Researcher: The target is a DUF1292 domain-containing protein from Vallitalea, possibly just one domain of it, and the binder is a nanobody, numbered sequentially along its chain.

Target: METIVFTFEETGEDVEFAILSSLEYEEETYLLAVEKDELELDDMTAYVLKAISLDGEDVIYEIVDDDDELLPVSEKLMDLVEDIDIDM

Starting nanobody: QVQLVESGGGSVQAGGSLRLSCAASGQTDYIYILGWFRQAPGKEREGVAALKRSDGKTYYADSVKGRFTVSLDNAKNTVYLQMNSLKPEDTALYYCAASENLRLRRGRSLYFDYWGQGTQVTVSA

Folding the sequences together gives this model.
Amino acid sequence: METIVFTFEETGEDVEFAILSSLEYEEETYLLAVEKDELELDDMTAYVLKAISLDGEDVIYEIVDDDDELLPVSEKLMDLVEDIDIDM
Amino acid sequence: QVQLVESGGGSVQAGGSLRLSCAASGQTDYIYILGWFRQAPGKEREGVAALKRSDGKTYYADSVKGRFTVSLDNAKNTVYLQMNSLKPEDTALYYCAASENLRLRRGRSLYFDYWGQGTQVTVSA
């Protein structure tokens, strides 16, 4: 399972995210991620992370929170998670 | 916040049909899956049918395949359950439920955030 460490700007807190899916959309790279420590819980909230290039070589991620960007990307990322069980 | 209101329940004899409706209101843009569940007295709540909003893909419990059809009217934010060839075993309280984007359960099952109050379906022999 791939993971990344993300630092929340408002708190300065470092959180390890597990990556559930990735998407190239309109020349941007997006990740669907959940906090690694929450993988054992029954209720998880996923985040959409957007790759941002810094210094030409390094990549950081920002959380997408703008509805116009988030809505189409989040649906596509959810569809790409291979093991989502819609158990009827 | 999303609110779900079911309607269309009632009593019918075996072999009959009913159509349930569920109107969704509020912040509906983030709804990923809309579904129908049912619960008979003394039994666990079970899934009946579901529809993915993005592509219209549908899912059914084996017990209702071929008899029930789920559909969506996006303009009205209303999901329907057409129930044909009803059996006494279909008697239950039927619930509409919605799962938002970005919500998951352990084991990668969908988490249903919102639930209606339910509408009763009674099928007599």
């Amino acid at each position: 399972m791939e993971t990344i460490v993300f630092t929340f700007e408002e708190t300065g807190e470092d959180v390890e995210f597990a990556i559930l899916s990735s998407l190239e959309y309109e020349e941007e790279t997006y990740l669907l991620a959940v906090e690694k420590d929450e993988l054992e819980l029954d209720d998880m909230t996923a985040y959409v992370l957007k790759a941002i290039s810094l210094d030409g070589e390094d990549v950081i991620y920002e959380i997408v929170d703008d509805d116009d960007e988030l809505l189409p990307v989040s649906e596509k990322l959810m569809d790409l998670v291979e093991d989502i069980d819609i158990d009827m | 916040q999303v609110q779900l209101v079911e309607s269309g329940g009632g009593s019918v004899q075996a072999g009959g049909s009913l159509r349930l409706s569920c109107a969704a209101s509020g912040q509906t843009d983030y709804i990923y899956i809309l579904g129908w569940f049912r619960q008979a007295p003394g039994k666990e709540r079970e899934g009946v049918a579901a529809l993915k909003r993005s592509d219209g893909k549908t899912y059914y419990a084996d017990s209702v395949k071929g008899r029930f059809t789920v559909s969506l009217d996006n303009a009205k934010n209303t999901v329907y359950l057409q129930m044909n060839s009803l059996k006494p075993e279909d008697t239950a309280l039927y619930y509409c439920a919605a799962s938002e984007n970005l919500r998951l359960r352990r084991g990668r099952s969908l988490y249903f955030d919102y639930w209606g109050q339910g509408t009763q379906v009674t099928v007599s022999a």

How does it sit?

Modeller: All the structures and binding effects here come from computation, not measurement. The nanobody's CDR3 lies across an acidic, partly hydrophobic surface. Its L102 and L104 form backbone hydrogen bonds with the target's A46 and M44, while its R108 and L110 do so with the target's D85. Its R103 and R106 make salt bridges to the target's D43 and D42. CDR1 and CDR2 meet the target's helical residues between D67 and D79.

Researcher: The first candidate is S109→A, in CDR3, where the serine only grazes the target's D85. What happens?

Modeller: Predicted affinity is essentially unchanged. Alanine brushes D85 just as lightly, so the hydroxyl seems to contribute little. The starting design remains the template, the best design so far, on which each candidate is built.

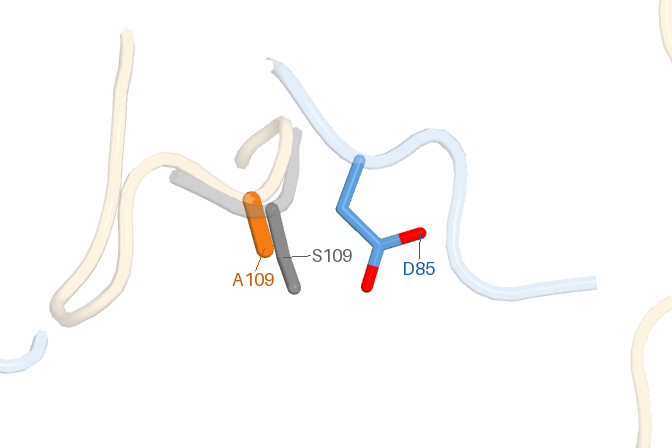
S109→A beside the target's D85, with the old side chain gray, the new one orange and target residues blue. Each close-up shows one of several predicted models, with close polar atoms joined by dashes; the text follows the consensus of the predictions, so the two can differ.

Researcher: The binder's L110 rests against the target's I84 and I86 and bonds to the D85 backbone. What about L110→V?

Modeller: It performs about the same in silico and is not kept. The smaller valine holds I84 but loses I86 and D85, and its backbone bonds to the target's E82. Contacts shift elsewhere too, so gains and losses may cancel.

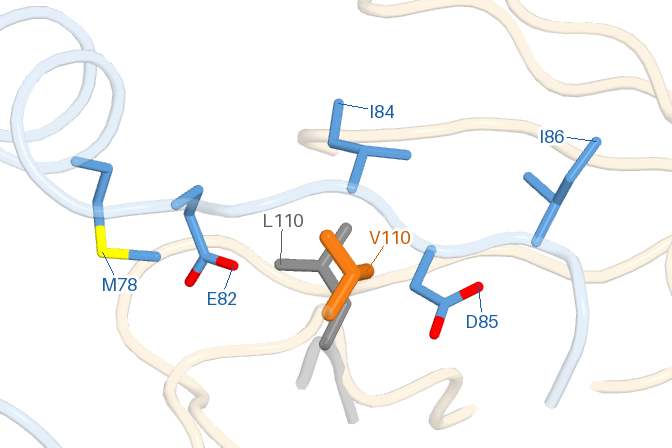
L110→V with the target's M78, E82, I84, D85 and I86.

Researcher: And L110→F, putting a ring against that same isoleucine pair?

Modeller: Again, predicted affinity hardly moves, and leucine stays. Phenylalanine preserves the original contacts and also reaches the target's M78. This site appears to accept hydrophobic side chains of several sizes without rewarding bulk.

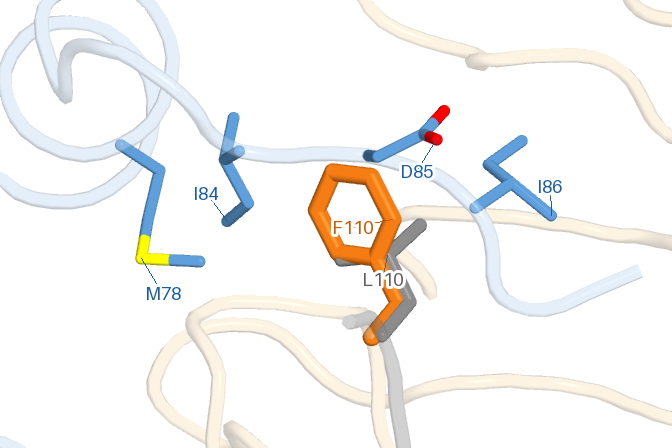
L110→F with the target's M78, I84, D85 and I86.

Researcher: G107 in CDR3 makes only glancing contact with the target's D83. How does G107→P fare?

Modeller: It ties with the template in silico and is set aside. Proline is equally marginal to D83. The loop apparently tolerates a stiffer backbone here but gains nothing from it.

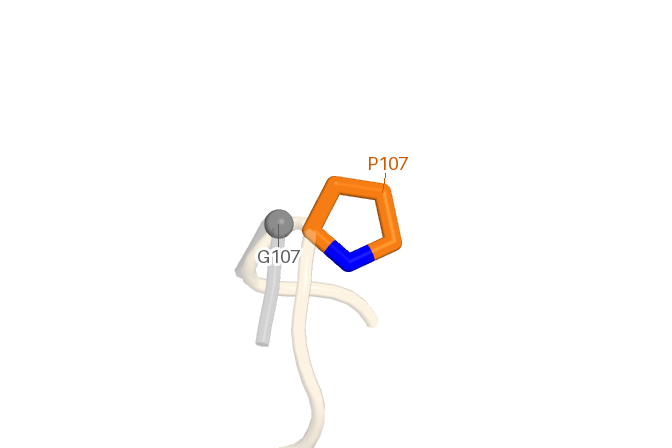
G107→P, with no target residue near enough to be drawn.

Researcher: The binder's R108 engages the target through its backbone bond to D85. What does R108→L do?

Modeller: Predicted affinity is higher, and this becomes the template. Leucine keeps that bond and settles against L20, on a target strand. The arginine had no salt bridge to give up, and a nonpolar side chain probably suits this spot better, however acidic the target is overall.

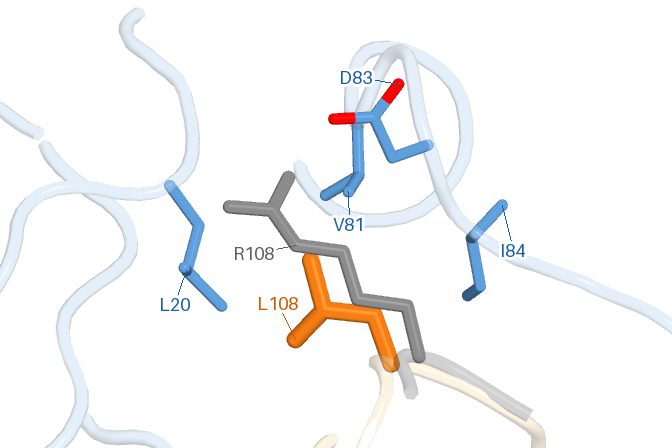
R108→L with the target's L20, V81, D83 and I84.

Researcher: In the template, L102 of CDR3 touches the target's A46, L70 and S74 and bonds to the A46 backbone. What about L102→I?

Modeller: That candidate underperforms in silico, so leucine stays. Isoleucine retains the backbone bond, but its side chain meets the target's T45 in place of the former partners. Branching closer to the backbone likely spoils the fit toward the helix.

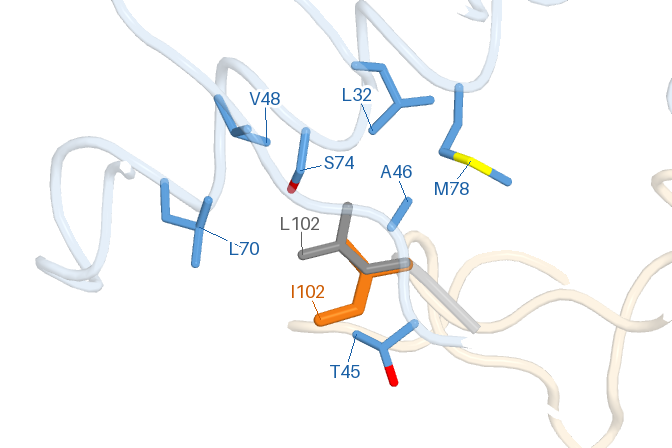
L102→I with the target's L32, T45, A46, V48, L70, S74 and M78.

Researcher: Next come Y32→V and L104→Y together. Y32, in CDR1, lies against the target's M78 and hydrogen-bonds to D79. L104 touches the target's M44, M78 and I84, with a backbone bond to M44.

Modeller: Predicted affinity is far lower, and the pair is dropped. The complex cannot be placed reliably, so there are no new contacts to read. Valine cannot supply the tyrosine's hydrogen bond, and a tyrosine at 104 may crowd a hydrophobic site, but either substitution or both could be responsible.

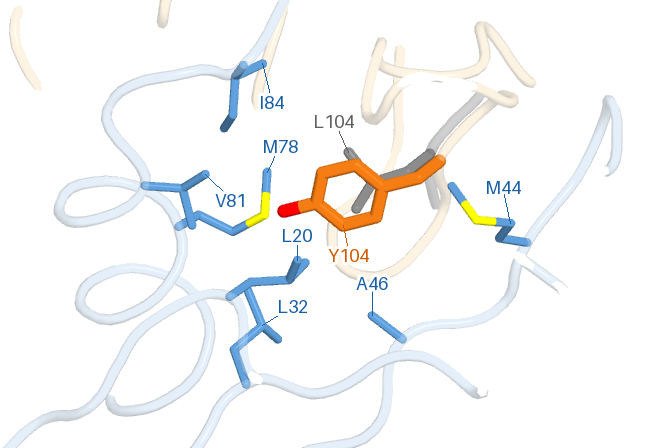
L104→Y with the target's L20, L32, M44, A46, M78, V81 and I84.

Researcher: What about S54→D with Y111→R? S54 in CDR2 touches the target's E75, and Y111 in CDR3 leans on its D43.

Modeller: The template stays, because this pair underperforms in silico. R111 forms a salt bridge to D43, but the binder's R103 loses its own bridge to that residue. Meanwhile, D54 puts a negative charge near the target's E75 and D79. Repulsion is a plausible cause, though the two effects are not separated.

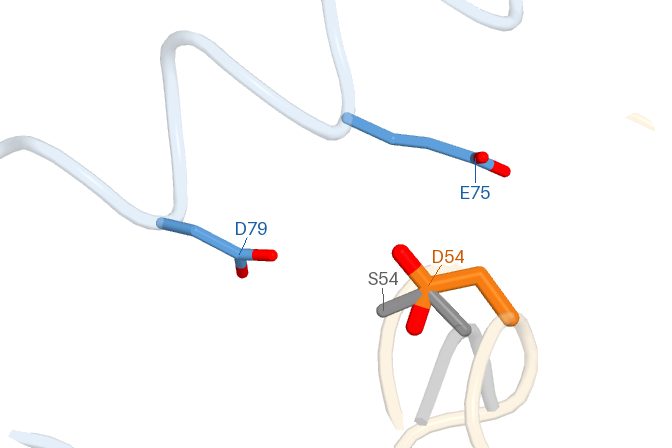
S54→D with the target's E75 and D79.

Researcher: The binder's L108 now has the target's L20 and the D85 backbone as partners. How does L108→K compare?

Modeller: Lysine gives lower predicted affinity and is not adopted. It touches the target's V81 but loses both L20 and the backbone bond. With arginine also behind leucine, this position seems to prefer hydrophobic contact to positive charge.

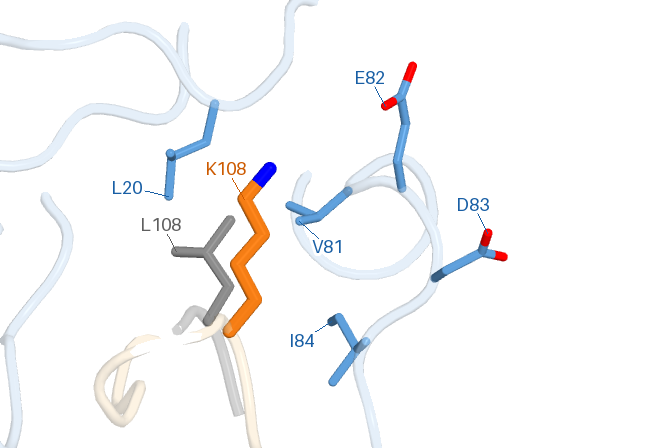
L108→K with the target's L20, V81, E82, D83 and I84.

Researcher: Suppose L102→G accompanies L108→R. These are the binder's leucines that meet the target's A46, L70 and S74, and its L20, respectively.

Modeller: The candidate underperforms by a wide margin in silico and is discarded. No dependable binding arrangement emerges. Since R108 restores the original residue, this is simply the starting design with glycine at 102. That suggests the leucine there helps anchor the loop.

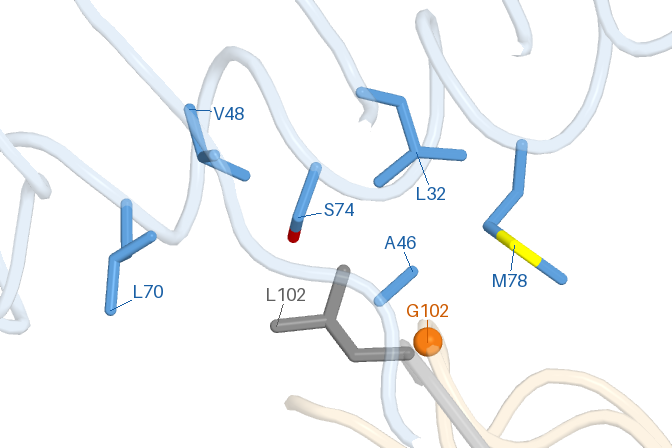
L102→G with the target's L32, A46, V48, L70, S74 and M78.

Researcher: Over in CDR1, D29 rests on the target's L71. What does D29→W bring?

Modeller: No clear change in predicted affinity, so aspartate remains. Tryptophan only skims L71. A large hydrophobic ring presumably offers little unless the geometry lets it bury itself.

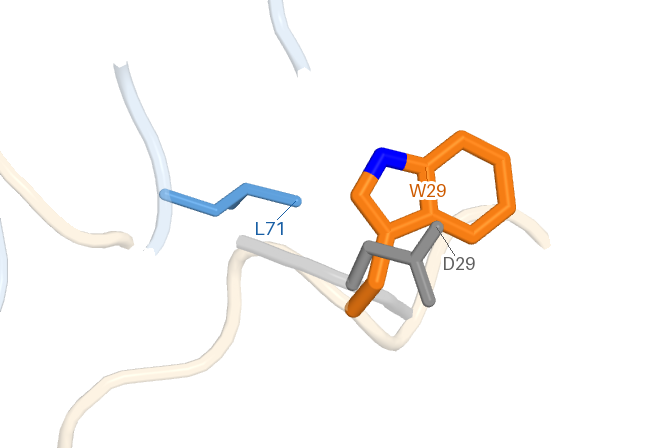
D29→W beside the target's L71.

Researcher: Its neighbour Y30 covers the target's D67, L70 and L71 and hydrogen-bonds to D67. And Y30→F?

Modeller: The two designs are level in silico, and the template keeps tyrosine. Phenylalanine covers the same residues without the hydrogen bond, which suggests that the hydroxyl is dispensable while the ring is in place.

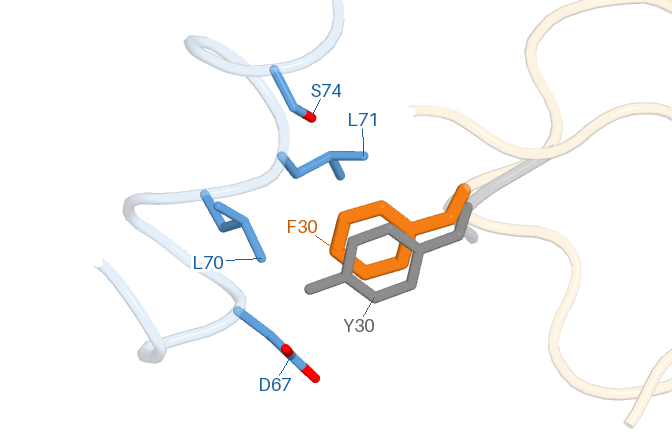
Y30→F with the target's D67, L70, L71 and S74.

Researcher: F112 in CDR3 has no consistent contact with the target. What happens with F112→Y?

Modeller: It outperforms the template in silico and replaces it. Tyrosine hydrogen-bonds to the backbone of the target's I86, while the binder's Y59 and framework F37 gain contact with the target's M88. The added hydroxyl probably helps secure the end of the target chain.

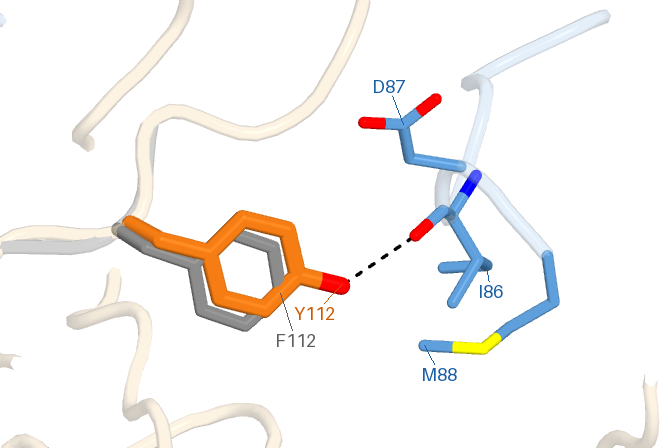
F112→Y with the target's I86, D87 and M88.

Researcher: N101, also in CDR3, touches the target's S74 and hydrogen-bonds to it. How about N101→L?

Modeller: Predicted affinity is higher, so L101 joins L108 and Y112 in the template. Leucine gives up the hydrogen bond but lies along the target's S74, E75 and M78. Covering this helix face, particularly the methionine, appears to be worth more than the polar contact.

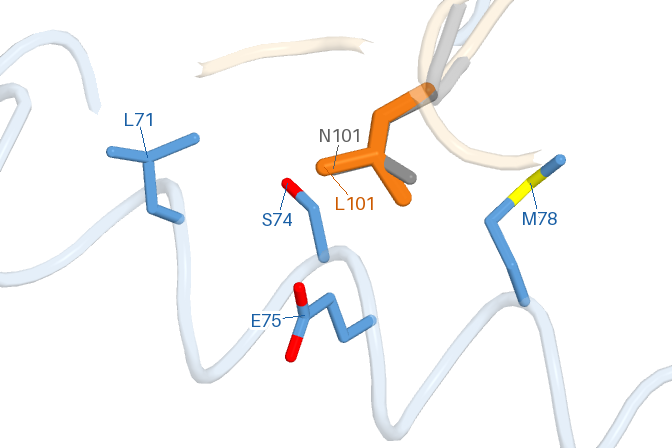
N101→L with the target's L71, S74, E75 and M78.

Researcher: Now take L110→V with Y111→K. The binder's L110 still meets the target's I84, I86 and D85 backbone, and Y111 touches its D42 and D43.

Modeller: Together they outperform the template in silico, and both are carried forward. Valine retains all of leucine's partners this time. Lysine sits against D43 without a salt bridge, though its charge may suit that acidic loop, and the binder's S54 gains contacts with the target's E75 and D79. Valine alone was neutral earlier, which hints at the lysine, but the template has changed since, so neither can be given the credit.

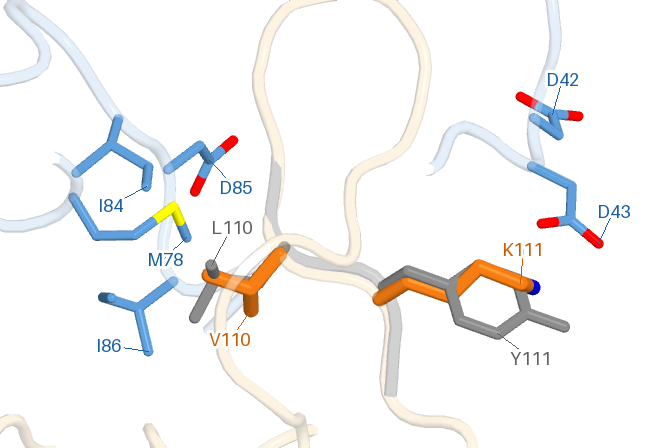
L110→V and Y111→K with the target's D42, D43, M78, I84, D85 and I86.

Researcher: What of L101→G with R103→E? L101 covers the target's S74, E75 and M78. R103 has a salt bridge to its D43 and hydrogen bonds to T45 and the M44 backbone.

Modeller: This pair has much lower predicted affinity and is not kept. Glycine scarcely reaches M78, and the binder's L102 loses its side-chain contacts with A46 and S74. Glutamate still bonds to T45 but loses D43 and M44, although K111 picks up a bridge to D43. Lost hydrophobic cover and reversed charge could both contribute.

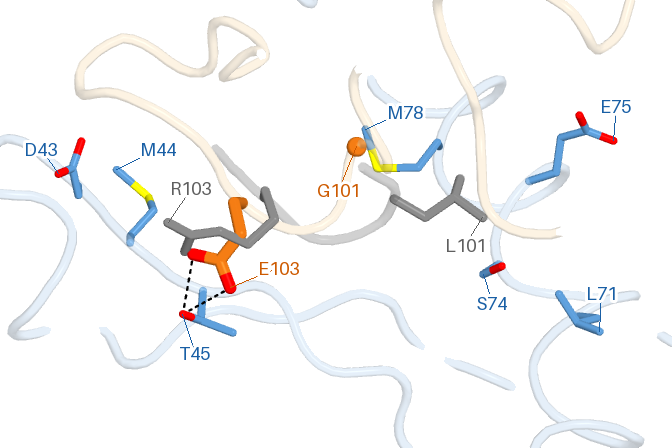
L101→G and R103→E with the target's D43, M44, T45, L71, S74, E75 and M78.

Researcher: The binder's R105 lies against the target's D42 and forms a salt bridge with it. How does R105→Y do?

Modeller: It underperforms in silico, so arginine stays. Tyrosine only brushes the target's D42, D43 and M44, and the binder's L101 loses M78. A neutral ring seems a poor replacement for a charge pair on this loop.

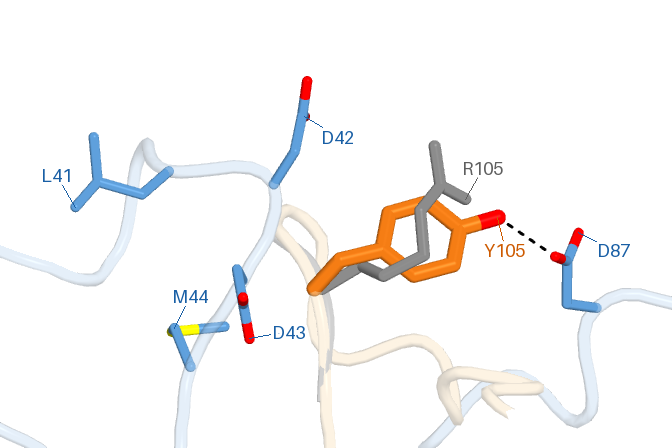
R105→Y with the target's L41, D42, D43, M44 and D87.

Researcher: Which design comes out best overall?

Modeller: The one carrying N101→L, R108→L, L110→V, Y111→K and F112→Y, all in CDR3. Its predicted affinity is far higher than the starting design's, and its interface is modelled with confidence.

Final nanobody: QVQLVESGGGSVQAGGSLRLSCAASGQTDYIYILGWFRQAPGKEREGVAALKRSDGKTYYADSVKGRFTVSLDNAKNTVYLQMNSLKPEDTALYYCAASELLRLRRGLSVKYDYWGQGTQVTVSA

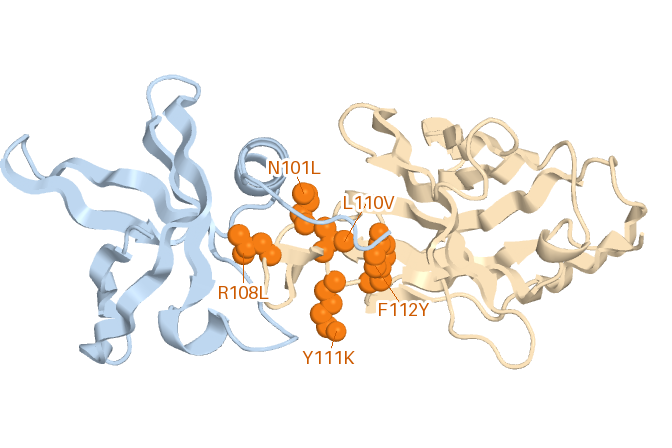
The whole final complex, with the target pale blue, the binder pale orange and side chains that differ from the start as orange spheres.

Researcher: So what does this target want from a binder?

Modeller: The predictions favor a CDR3 that bonds to the target's backbone at M44, A46 and D85, with leucines at 101, 102 and 108 covering the helix around S74 and M78, the A46 site and L20. Position 110 accepts several hydrophobic side chains against I84 and I86, and tyrosine at 112 reaches the I86 backbone. Positive charge suits the target's D42 and D43 loop, where the binder's R103, R105, R106 and K111 gather. Outside CDR3, an aromatic ring at 30 and the binder's Y32, K52 and S54 hold the helical surface.

The predictions disfavor positive charge at 108, isoleucine or glycine at 102, and tyrosine at 105. On the weaker evidence of paired substitutions, they also argue against acidic residues at 54 or 103, glycine at 101, and shrinking Y32 while enlarging L104.